The target was the cytosolic fatty-acid binding proteins domain-containing protein from Elasmobranchii.

Target sequence: MVSVYQLSKMNFTGKYTFECDENYEQFMKALGVPDDAIERGKTLKFDTEIVQNGNEFTWSQIYPCHTTTNTFIVGQESEIETLNCDKVKVTVNQDGGKLLMNFPKYIHTATIEGGKLVENSVCDGITLKRFHKKTV

Starting minibinder sequence: MNLEQMAEFAFELFDIIVGLADKIRRSPSDYVPEEDEQMAKSALEKLQALEKDYNENADDATIQQMKKFFFFKAFVLLDKIEGKKERAAQ

All structures and binding outcomes described here were computed rather than measured.

## Candidate 1: position 14

After the mutation of F to K at position 14, in helix 1, the binder showed a large predicted gain in affinity over the starting design. F14 had made no steady target contact, whereas K14 lay against target H66. Further along the helix, binder V18 also reached H66, and R25 and R26 formed salt bridges with target E81 and E79, respectively, although binder D22 lost its bridge to target K87. The benefit may therefore have involved much of helix 1. This candidate became the incumbent, the design on which further mutations were made.

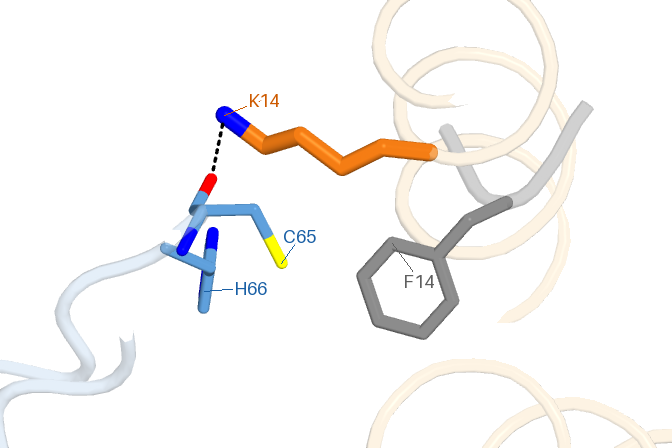
F to K at position 14, with the old binder laid onto the new pose, the old side chain in gray, the new one in orange, and target C65 and H66 in blue. The close-ups each come from a single predicted structure, whose polar contacts are dashed; the discussion ignores those that don't recur across predictions.

## Candidate 2: positions 69 and 72

Combining F to V at position 69 with F to R at position 72 gave far looser predicted binding than the incumbent's. In helix 3, F69 had rested on target L44, Y63, C65 and H66, and F72 on target M28, A37, G41 and C85. The mutant could not be placed reliably on the target. Shrinking one side chain and charging the other plausibly disrupted largely nonpolar packing, but neither mutation could be blamed alone. Both were dropped.

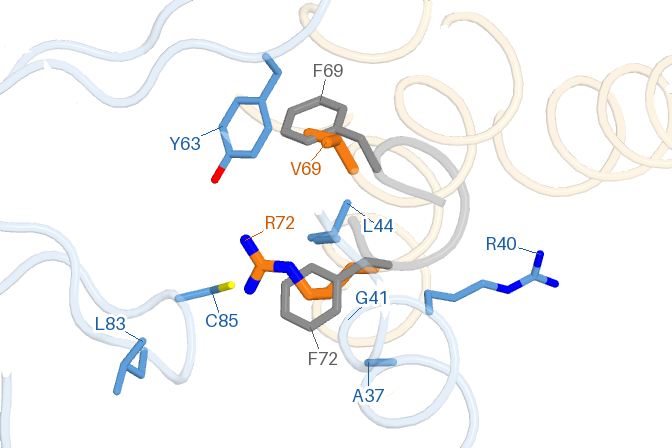
F to V at position 69 and F to R at position 72, with target A37, G41, L44, Y63 and C85.

## Candidate 3: position 69

The predicted effect of F to R at position 69 on binding was negative. Arginine still touched target L44 and Y63 and added a hydrogen bond to target T68, but it gave up the ring's contacts with C65 and H66. The new bond perhaps failed to repay the cost of putting a charge on a partly nonpolar surface. The incumbent kept F69.

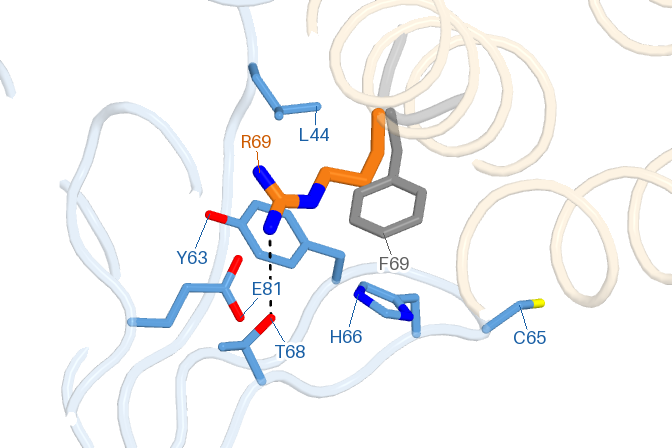
F to R at position 69, with target L44, Y63, C65, H66 and T68.

## Candidate 4: positions 71 and 75

With F to L at position 71 and F to P at position 75, the target was expected to be held far more weakly. Binder F71 had lain against target R40, and F75 against target D36, A37 and R40. No trustworthy bound arrangement emerged for the mutant. Proline lacks the backbone hydrogen needed for helical hydrogen bonding and may have distorted helix 3, although its effect was not separated from the leucine's. The pair was rejected.

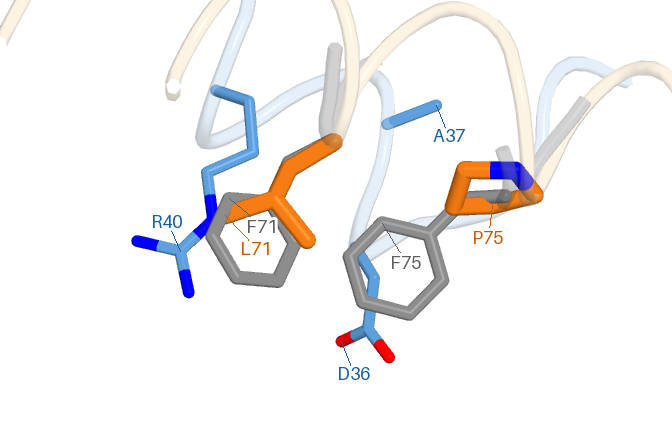
F to L at position 71 and F to P at position 75, with target D36, A37 and R40.

## Candidate 5: positions 21 and 25

The variant with A to L at position 21 and R to V at position 25 seemed, in the prediction, to bind more strongly than the incumbent. In helix 1, A21 had lacked a steady contact, while the longer leucine reached target C85. V25 gave up arginine's salt bridge to target E81 and hydrogen bond to the C85 backbone, but touched target K87 without bringing a like charge near it. Binder D22 regained its bridge to K87. Added packing, reduced repulsion or both may have helped, and the two mutations entered the incumbent.

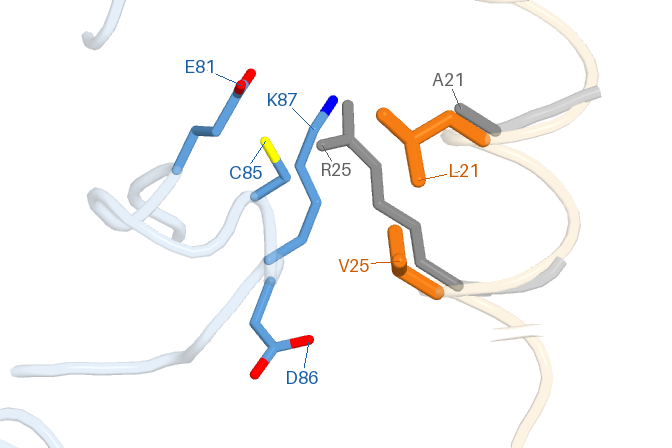
A to L at position 21 and R to V at position 25, with target E81, C85, D86 and K87.

## Candidate 6: positions 68 and 69

After K to D at position 68 and F to Y at position 69, predicted affinity was about level with the incumbent's. Like the lysine, D68 hydrogen-bonded to target T43 and touched L44, and it added a salt bridge with target R40. Y69 retained the phenylalanine's partners except target C65. The new charge pair brought no evident net benefit, and the incumbent stood.

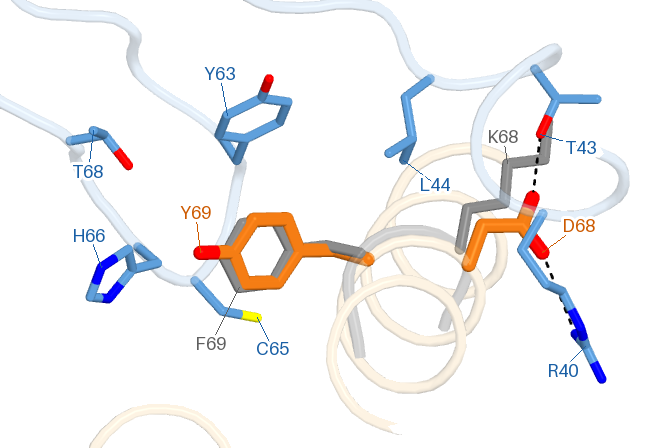
K to D at position 68 and F to Y at position 69, with target R40, T43, L44, Y63 and H66.

## Candidate 7: positions 69 and 75

Pairing F to Y at position 69 with F to Y at position 75 left modelled binding hard to distinguish from the incumbent's. Each tyrosine kept the earlier contacts, Y69 with target L44, Y63, C65 and H66, and Y75 with target D36, A37 and R40. Both sites apparently had room for a hydroxyl but little use for it. Neither mutation was kept.

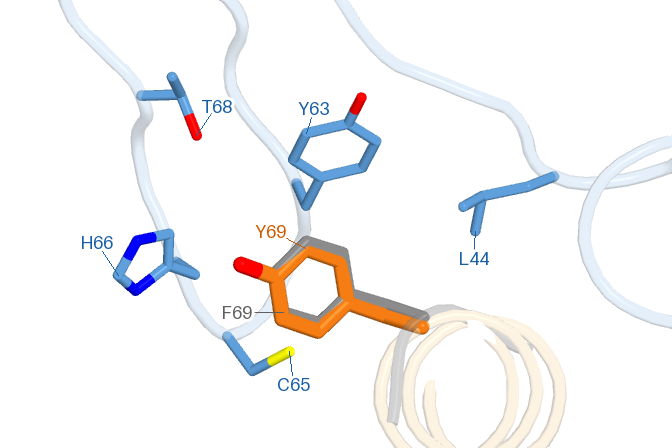
F to Y at position 69, with target L44, Y63, C65, H66 and T68.

## Candidate 8: positions 72 and 73

The computed effect of F to Y at position 72 with K to N at position 73 was unfavorable. Y72 stayed on target A37 and G41 but lost M28. The short, neutral N73 lost lysine's salt bridge with target E81 and only grazed C85. Other losses included the bridge from binder R26 to target E79. Either mutation could have contributed, and the incumbent was retained.

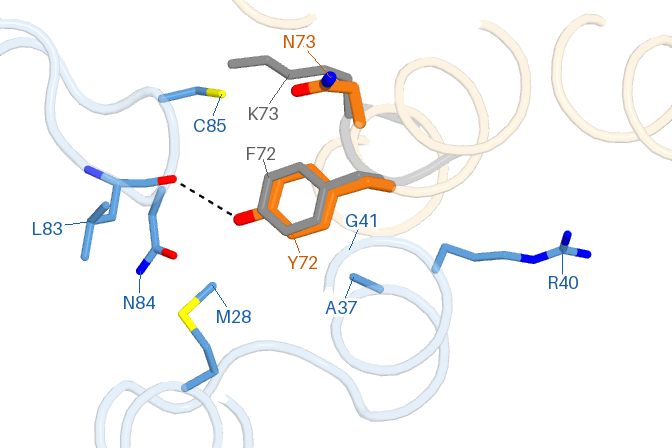
F to Y at position 72 and K to N at position 73, with target M28, A37, G41 and C85.

## Candidate 9: positions 72 and 73

With F to Y at position 72 and K to R at position 73, the target was expected to be held about as tightly as before. R73 left target C85 but preserved the E81 salt bridge. Y72 this time kept target M28, reached V33 and hydrogen-bonded to the L83 backbone. Since this candidate differed from the previous one only at position 73, the comparison suggested that a long, positive side chain mattered there. The incumbent was unchanged.

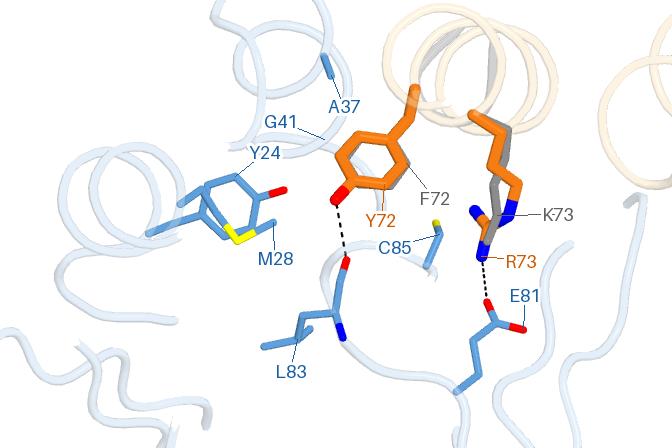
F to Y at position 72 and K to R at position 73, with target M28, A37, E81, L83 and C85.

## Candidate 10: positions 68 and 79

The variant with K to E at position 68 and D to S at position 79 appeared, as modelled, to bind about as strongly as the incumbent. E68 traded lysine's contacts with target T43 for a salt bridge with R40, while S79 touched target P34 as aspartate had. Binder K67 now lay near the like-charged R40, possibly offsetting the bridge. Neither mutation was carried forward.

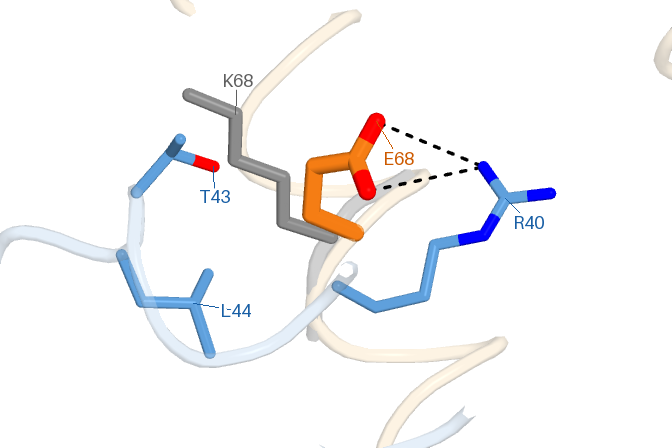
K to E at position 68, with target R40, T43 and L44.

## Candidate 11: positions 11 and 75

After F to E at position 11 and F to R at position 75, the binder roughly matched the incumbent in computed affinity. E11 lost the ring's contact with target C65. R75 left target R40, reached P34 and formed a salt bridge with D36, while binder K14 and K68 lost hydrogen bonds to the target backbone. Gains and losses may have cancelled, and the incumbent stayed.

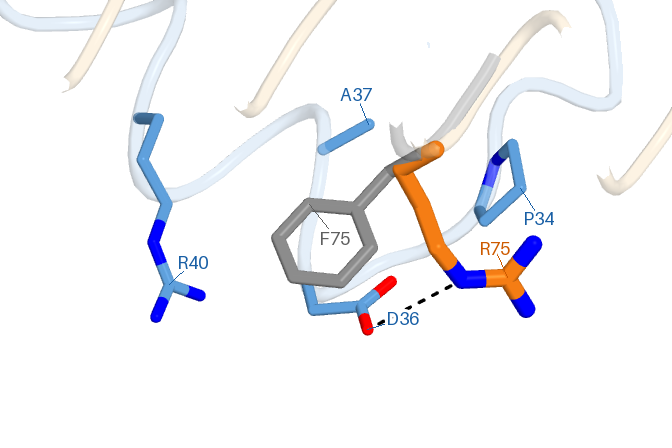
F to R at position 75, with target P34, D36, A37 and R40.

## Candidate 12: positions 67 and 70

Combining K to I at position 67 with F to L at position 70, both in helix 3, gave tighter predicted binding than the incumbent's. Position 67 had no steady target contact before or after, and L70 only brushed target C65, on which F70 had rested. Elsewhere, binder V25 reached target D86 and binder M66 reached target P64, but binder F72 lost target G41. These scattered shifts did not clearly explain the gain. Both mutations joined the incumbent.

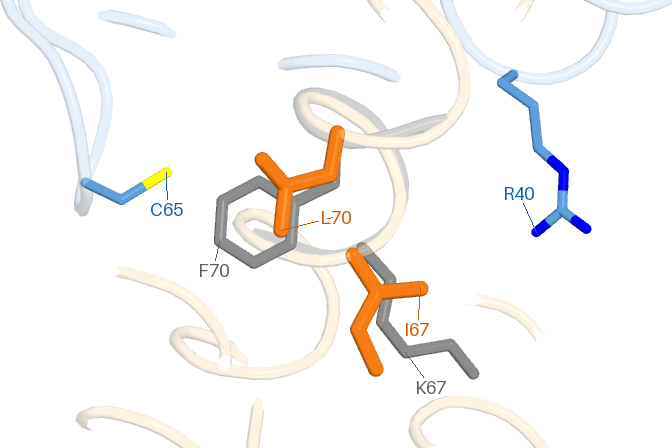
K to I at position 67 and F to L at position 70, with target R40 and C65.

## Candidate 13: positions 68 and 69

The predicted effect of K to L at position 68 with F to Y at position 69 was neutral. L68 lost the hydrogen bond to target T43 and lay against R40 and L44, while Y69 kept target Y63, C65 and H66. Position 68 thus seemed to tolerate positive, negative and nonpolar side chains. The pair was not adopted.

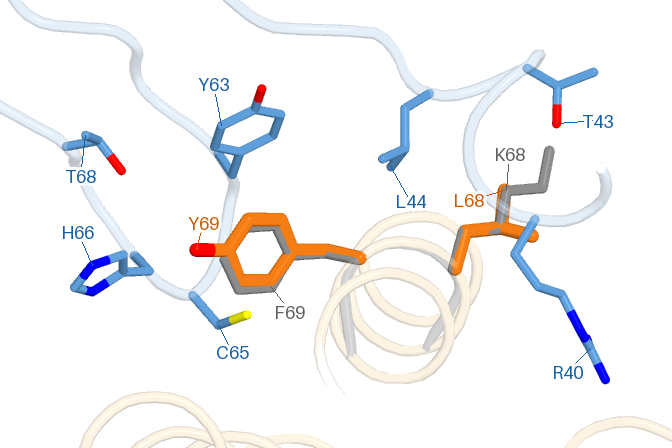
K to L at position 68 and F to Y at position 69, with target R40, T43, L44, Y63 and H66.

## Candidate 14: positions 75 and 80

With F to R at position 75 and K to Y at position 80, the target was expected to be held more weakly. R75 again left target R40 and paired with D36. Binder K80 had bridged to target D86, touched C85 and hydrogen-bonded to the N84 backbone, whereas Y80 merely grazed D86. Because R75 had been tolerated in candidate 11, losing the lysine was the likelier cause, though it was not tested alone. The incumbent stood.

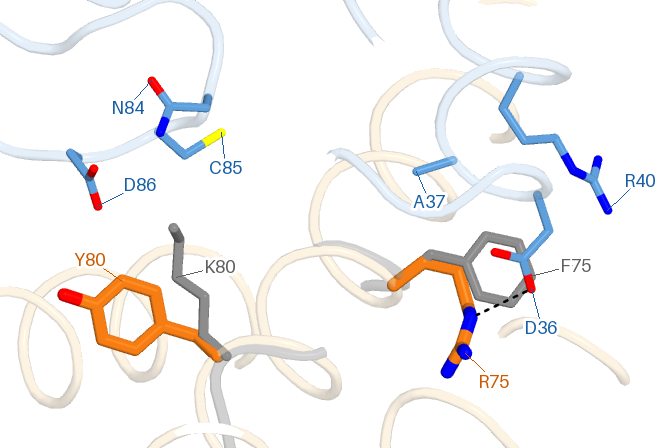
F to R at position 75 and K to Y at position 80, with target D36, R40, N84, C85 and D86.

## Candidate 15: position 69

The variant with F to Q at position 69 seemed, in the prediction, to bind about as strongly as the incumbent. Where the ring had touched target Y63, C65 and H66, glutamine touched target L44 and Y63 and hydrogen-bonded to the H66 backbone. A ring was apparently dispensable, which hinted that arginine's earlier difficulty lay in its charge or length, although the incumbent had changed since. F69 was retained.

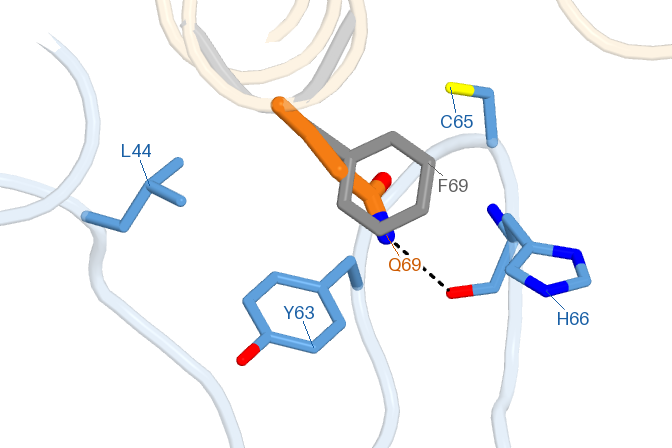
F to Q at position 69, with target L44, Y63, C65 and H66.

## Candidate 16: positions 5 and 28

After Q to E at position 5 and P to E at position 28, predicted affinity remained close to the incumbent's. Neither position, the first in helix 1 and the second in a loop, contacted the target steadily before or after. The added charges probably had no partner to act on, and they were not kept.

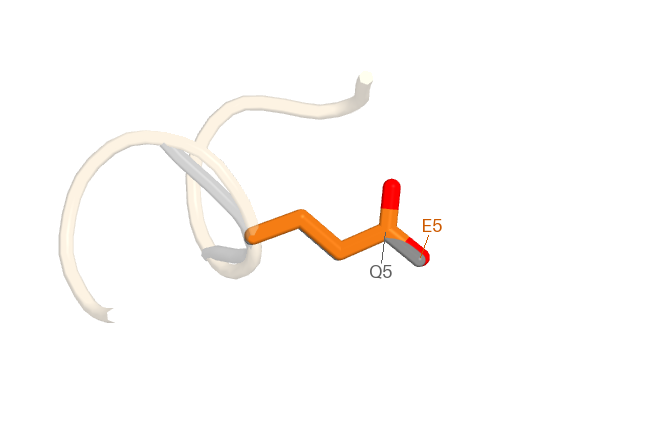
Q to E at position 5, with no target residue close enough to be drawn.

## Candidate 17: position 22

Mutating D to E at position 22 left modelled binding much like the incumbent's. The longer glutamate preserved the salt bridge with target K87 and also lay against that residue. Either acid apparently had enough reach, and D22 stayed.

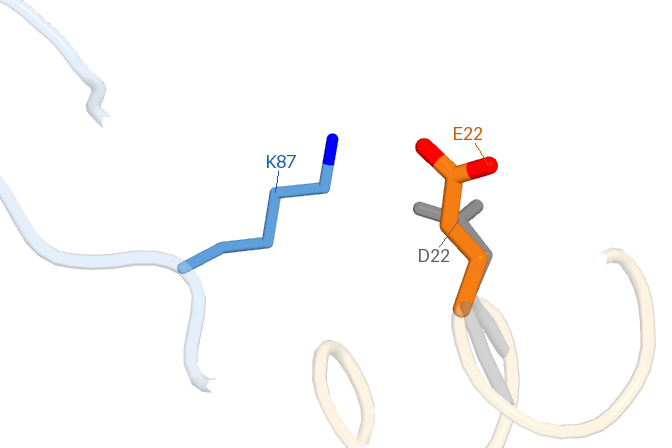
D to E at position 22, with target K87.

## The design and its target

The best design overall was candidate 12, predicted to bind far better than the start. It carried F to K at position 14, A to L at position 21, R to V at position 25, K to I at position 67 and F to L at position 70.

Final sequence: MNLEQMAEFAFELKDIIVGLLDKIVRSPSDYVPEEDEQMAKSALEKLQALEKDYNENADDATIQQMIKFLFFKAFVLLDKIEGKKERAAQ

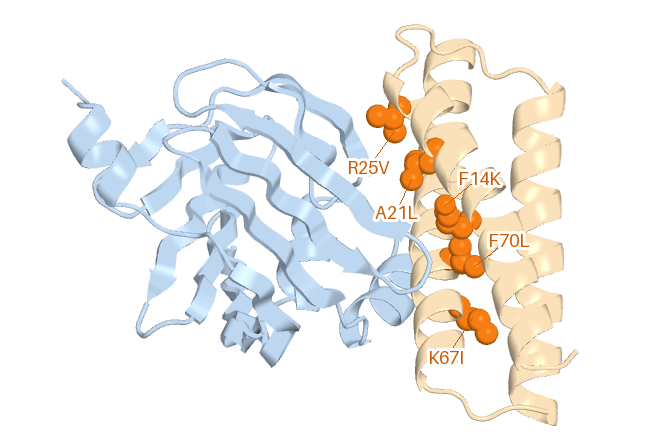
The whole final complex, with the target in pale blue, the binder in pale orange and the side chains that differ from the start as orange spheres.

Helix 3 carried most of the interface, and the predictions favored keeping its broad packing surface: binder F69 on target Y63, C65 and H66, F72 on target M28 and A37, and F71 and F75 around target R40. Position 69 accepted sizeable uncharged side chains, including tyrosine and glutamine. In paired mutations, position 72 tolerated tyrosine, position 75 tyrosine or arginine, and position 68 widely varied chemistry. Long, positive side chains appeared preferable at binder position 73, facing target E81, and probably at position 80, facing target D86. I67 and L70 were favored together, for unclear reasons.

On helix 1, the predictions favored lysine at position 14 beside target H66, and the nonpolar pair L21 and V25 against target C85 to K87, with either acid at binder position 22. They argued against arginine at position 69, against the V69 and R72 pair or the L71 and P75 pair, and against combinations that sacrificed the salt bridge at position 73 or 80.